# Designing a minibinder for a molybdopterin-dependent oxidoreductase

The target is a molybdopterin-dependent oxidoreductase from Alphaproteobacteria, possibly a single domain of it.

Target sequence: MRRLMQAAALLTLLGAAPSLAQDISVSGQVERPSTLSVDALRALPAVTLDVAHLTSRGMQRATYTGAQLWAVVGAAGLVEPTGRERLQRVVMAQGRDGYAVALAIGELHPDFAGKQVLVAYAQDGQALPALRLIVPGDLHAGRNVRDLVSIEVR

Starting binder: GQDVEIGGVPARLDIDYEGGYPVMTYTFEKNGNDVIMILELDPKTFDQDDIKEATIIVDGEEYIFEDVDYDEVLEFVRSLR

All structures and outcomes here are predictions from a structural model, and none has been measured.

## The strand edge and the target's arginines

Problem: Briefly, what do the binder replacements E to D at position 5 and M to I at position 24 do to binding?

Solution: They are predicted to impair it severely, leaving no reliable pose. Strand residue E5 pairs its backbone with target R96 and D97 and salt-bridges R96, while M24 rests on target Y99. Shorter aspartate or branched isoleucine may fit poorly. The starting design remains the reference, the best so far and the base for each mutant.

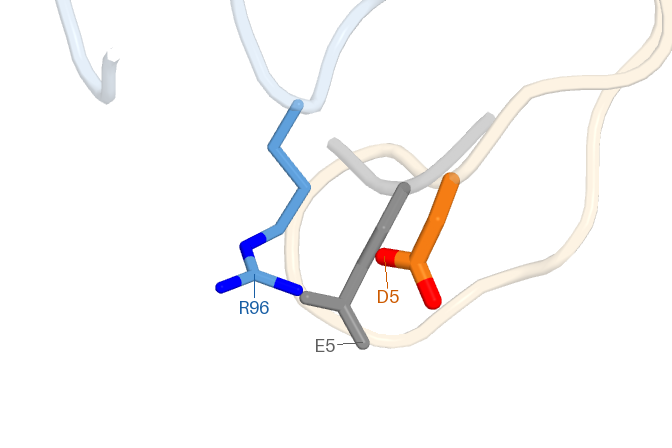
E to D at position 5 beside R96, with the old side chain gray, the new one orange and the target blue. Dashes in these pictures mark polar contacts in a single prediction; the text follows the consensus of the predictions, so the two can differ.

Problem: Do D to L at position 49 and E to F at position 61 compromise binding?

Solution: Yes, badly, the model predicts, and it cannot place the mutant with confidence. Binder E61 has no lasting contact, so suspicion falls on position 49, where leucine cannot reproduce the loop's salt bridge to target R146.

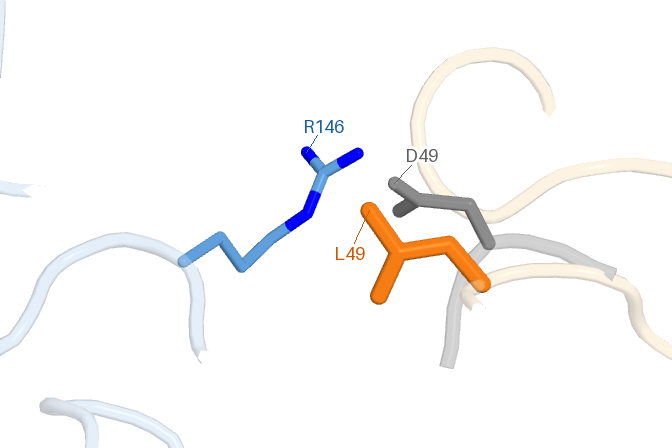
D to L at position 49 near target R146, overlaid on the earlier pose.

Problem: Would L to T at position 13 be a step backward?

Solution: No, predicted binding stands still, and the reference stays. On the binder's second strand, L13 lies against target G98, whereas threonine only grazes target D97. Leucine's contact apparently contributes little.

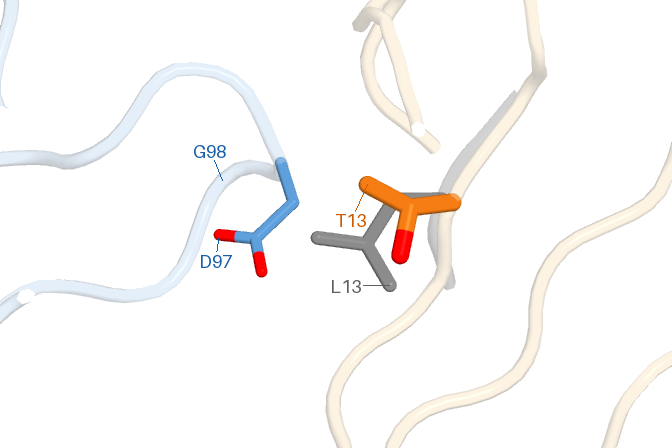
L to T at position 13, with target D97 and G98.

Problem: Are E to Y at position 62 and Y to D at position 70 neutral together?

Solution: No, they are predicted to be detrimental. Neither residue at position 62 holds the target. In the binder's helix, Y70 hydrogen-bonds to target D97, and aspartate puts a like charge there instead, a plausible penalty. Binder D69 also loses its salt bridge to target R57.

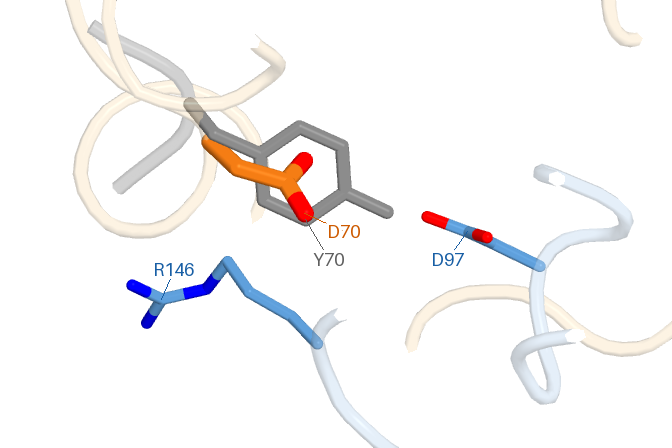
Y to D at position 70, with target D97 and R146.

Problem: Briefly, how do E to S at position 61 and D to E at position 67 affect binding?

Solution: No real effect is predicted, so neither is kept. Position 61 stays out of contact. Binder D67's backbone hydrogen bond to target R57 fades to a glancing touch, suggesting that this bond is dispensable.

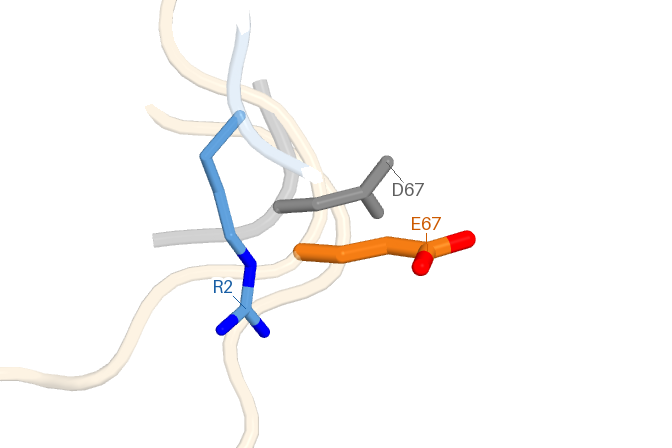
D to E at position 67, with target R2.

## The G98 patch and the binder's loop

Problem: Does L to F at position 13 compromise binding relative to the reference?

Solution: No, it is a predicted improvement and becomes the reference. Both side chains sit on target G98. Glycine leaves its backbone exposed, and a flat ring probably covers that surface better.

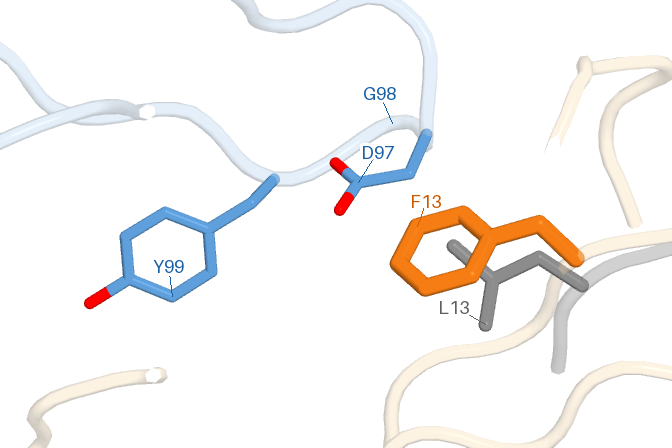
L to F at position 13, with target D97, G98 and Y99.

Problem: Would E to Q at position 5 with Q to R at position 48 be a step backward?

Solution: Yes, predicted binding worsens. Binder Q5 keeps the backbone pairing with target R96 but lacks a complementary charge. In the binder's loop, R48 stays on target Y99 and turns a hydrogen bond to target D97 into a salt bridge. These contacts alone don't explain the decline.

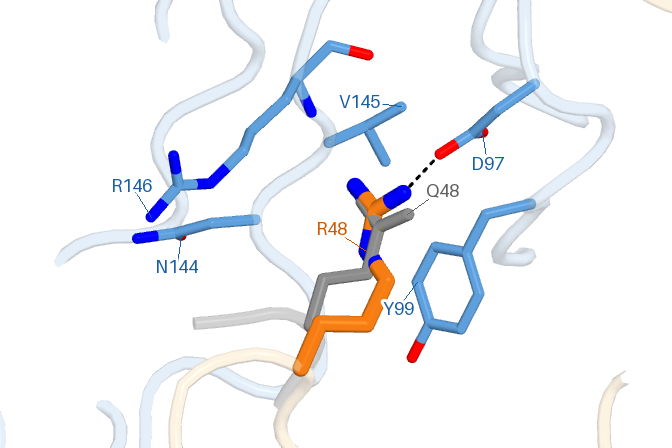
Q to R at position 48, with target D97, Y99 and R146.

Problem: Is V to Q at position 4 with F to S at position 13 a neutral change?

Solution: No, it is predicted to be very detrimental, with no dependable pose. Binder V4 and F13 cover target D97 and G98, and two polar replacements probably strip away that nonpolar cover.

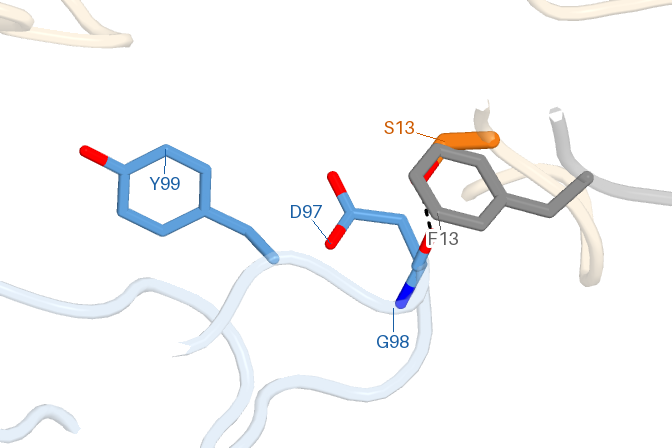
F to S at position 13, with target D97, G98 and Y99.

Problem: Briefly, what do Q to R at position 48 and D to V at position 50 do to binding?

Solution: They improve it in the model, and both enter the reference. Binder R48 again salt-bridges target D97. V50 gives up aspartate's hydrogen bonds to target S56 and leans on target R57. Binder D47 takes over those bonds, and D49 gains a salt bridge to target R132, though a few other contacts go. Since R48 also appears in a losing mutant, its partner seems to matter.

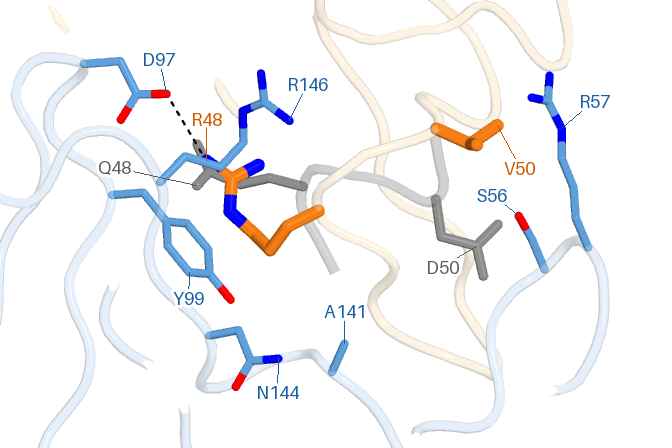
Q to R at position 48 and D to V at position 50, with target S56, R57, D97 and Y99.

## Around target S56 and R57

Problem: Do F to H at position 13 and T to Y at position 45 compromise binding?

Solution: Yes, they are predicted to. Binder H13 still meets target G98, with a more polar ring. In the loop, Y45 extends threonine's contacts with target T55 and H140 to L54 and S56, but binder D47 loses its hydrogen bonds to S56. Either replacement could be responsible.

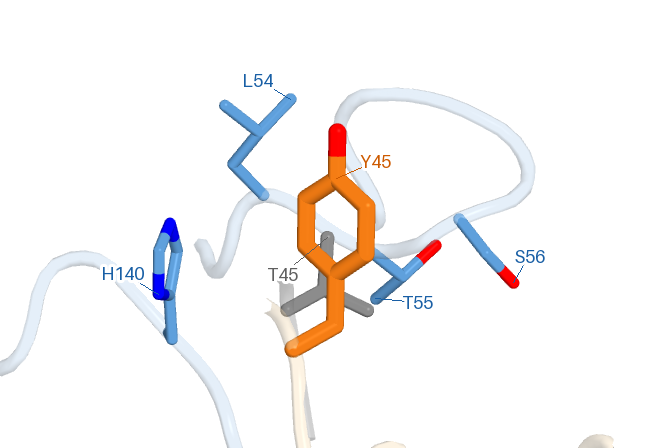
T to Y at position 45, with target L54, T55, S56 and H140.

Problem: Would D to Y at position 42 with D to E at position 69 be a step backward?

Solution: No, it is a predicted step forward, and the new reference carries both. Binder Y42 settles onto target S56, which aspartate only brushed. E69 lets go of the salt bridge to target R57, and binder D67 picks it up. Added packing, including binder F46 on target G142, may explain the gain.

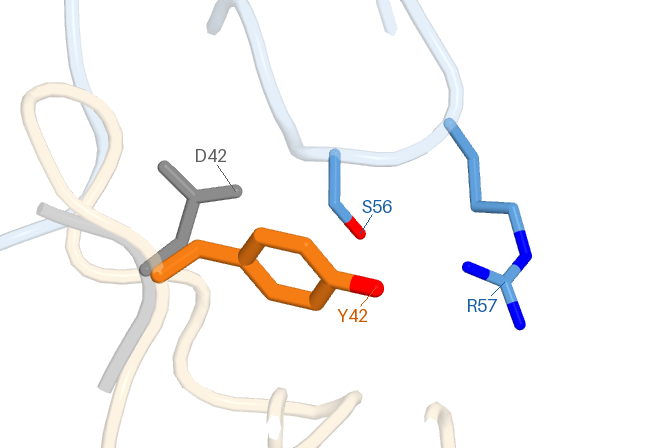
D to Y at position 42, with target S56 and R57.

Problem: Are F to H at position 13 and V to D at position 50 neutral together?

Solution: No, the model finds them highly detrimental. Binder D50 recovers its hydrogen bonds to target S56 and salt-bridges R57, but the pose shifts. H13 only skims target G98, and binder K44, T45 and F46 lose contacts. The new polar bonds apparently cannot compensate.

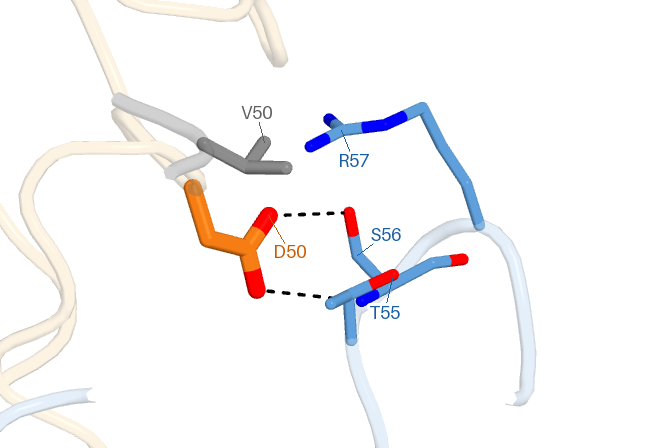
V to D at position 50 near target T55, S56 and R57, with the old binder overlaid on the new pose.

## Around target Y99 and R146

Problem: Briefly, what does M to F at position 24 do to binding?

Solution: It sharply impairs predicted binding. Binder F24 still touches target Y99, but the salt bridges from binder D49 to target R132 and binder D67 to target R57 disappear. Flexible methionine may fit where a rigid ring, like the earlier branched isoleucine, does not.

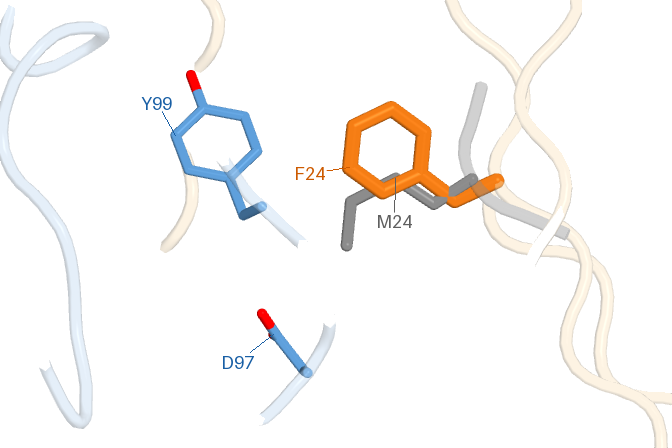
M to F at position 24, with target D97 and Y99.

Problem: Do Y to P at position 17 and L to V at position 41 compromise binding?

Solution: Yes, heavily, according to the prediction. These binder loop residues lose only faint contacts, with target A100 and Y99 respectively. However, binder M24 also leaves target Y99, and F46 leaves target G142, so the originals may support the binder's shape.

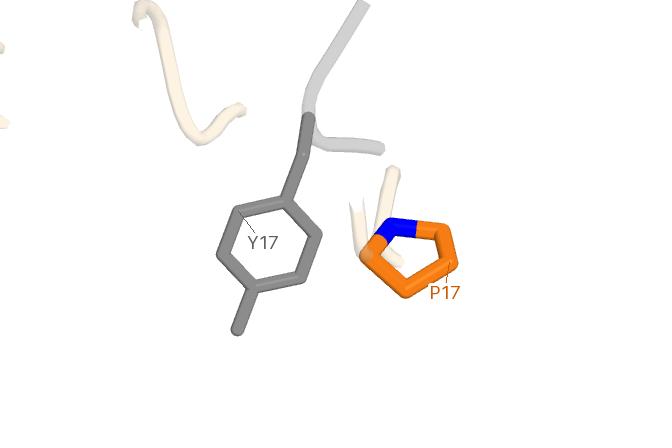
Y to P at position 17, with the old binder overlaid on the new pose.

Problem: Would F to L at position 13 with R to Q at position 48 be a step backward?

Solution: Yes, predicted binding worsens greatly. Binder L13 still touches target G98, and Q48 touches target Y99 and R146, as R48 does in this reference. Yet salt bridges to target R132 and R57 vanish. The earlier comparison at position 13 suggests that losing the ring is part of the cost.

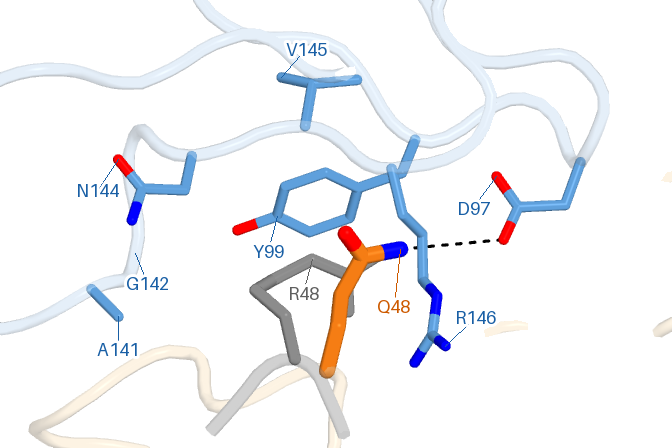
R to Q at position 48, with target D97, Y99 and R146.

Problem: Is F to M at position 46 with D to N at position 49 a neutral change?

Solution: No, it is predicted to be severely detrimental, and the pose becomes uncertain. Binder F46 lies on target G142, while D49 bridges target R132 and R146. Both mutants lacking that charge lose their pose, though each carries a second replacement.

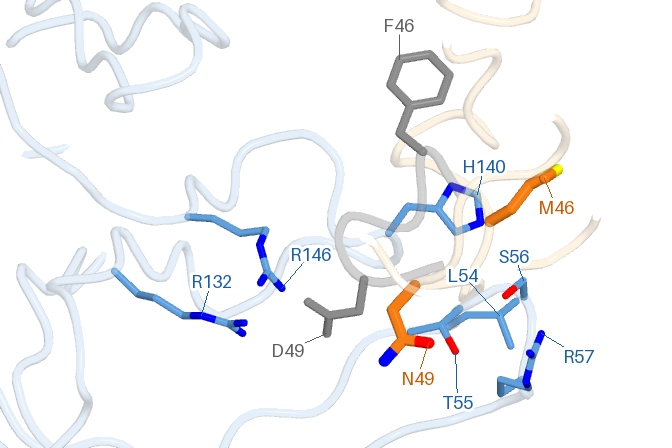
F to M at position 46 and D to N at position 49 near target H140, R132 and R146, overlaid on the earlier pose.

Problem: Briefly, how does D to N at position 71 affect binding?

Solution: It impairs it in the model. This helix residue's salt bridge to target R146 becomes an ordinary hydrogen bond. The side chains are similar in size, so the charge is probably what counts.

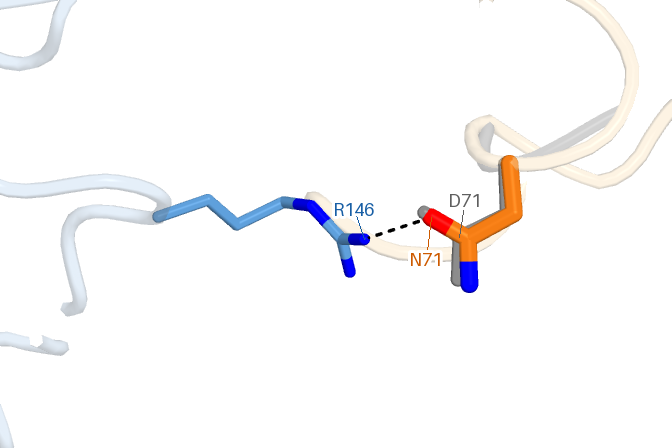
D to N at position 71 beside target R146, with the old binder overlaid on the new pose.

Problem: Does R to G at position 48 compromise binding?

Solution: Yes, drastically in the prediction, which yields no trustworthy pose. Glycine removes the side chain resting on target Y99 and R146, and may also loosen the binder's loop.

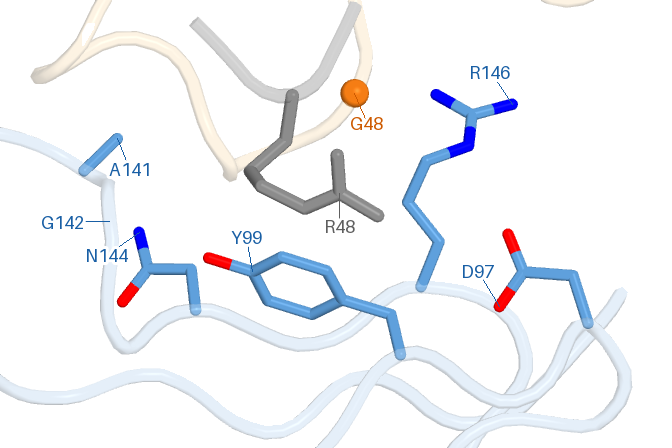
R to G at position 48 near target D97, Y99 and R146, overlaid on the earlier pose.

Problem: Would V to N at position 4 with F to R at position 13 be a step backward?

Solution: Yes, predicted binding falls steeply. Binder N4 keeps valine's contact with target D97 but loses G98. R13 adds a hydrogen bond to G98's backbone, while binder F46 and R48 lose packing. Again, nonpolar cover seems to suit this patch better.

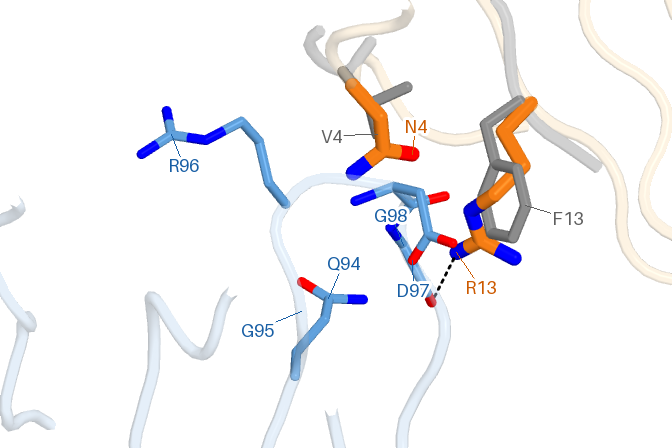
V to N at position 4 and F to R at position 13 near target R96, D97 and G98, with the old binder overlaid on the new pose.

## The whole interface

The best design carries F13, Y42, R48, V50 and E69. Its modelled interface is confident, and it is predicted to bind far better than the start.

Final binder: GQDVEIGGVPARFDIDYEGGYPVMTYTFEKNGNDVIMILELYPKTFDRDVIKEATIIVDGEEYIFEDVEYDEVLEFVRSLR

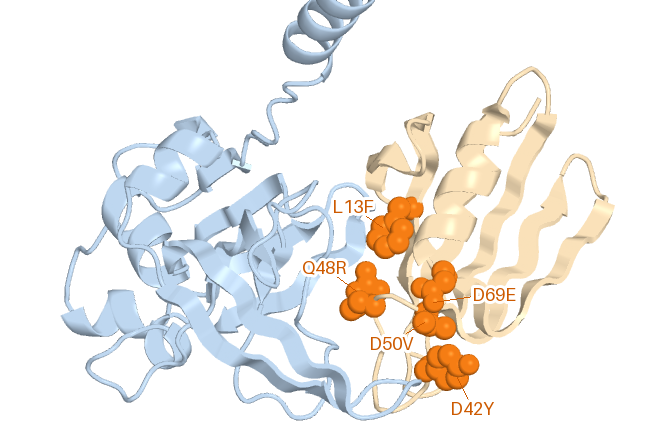
The final complex, with the target pale blue, the binder pale orange and the changed side chains as orange spheres.

The predictions favor nonpolar cover over target D97 and G98, from binder V4 and especially F13, and flexible M24 against target Y99. Binder E5 pairs with target R96, while Y26 and Y70 hydrogen-bond to target D97.

They also favor negative charges facing the target's arginines: D49 for R132 and R146, D71 for R146 and, less decisively, D67 for R57. Binder position 48 needs a substantial side chain against target Y99 and R146. At target S56 and R57, the preferred combination is packing from Y42 and V50 with hydrogen bonds from D47, although neither replacement is tested alone.

The predictions argue against neutralizing D49 or D71, placing an acid at position 70 beside target D97, making both positions 4 and 13 polar, and putting a ring at position 24 or glycine at position 48.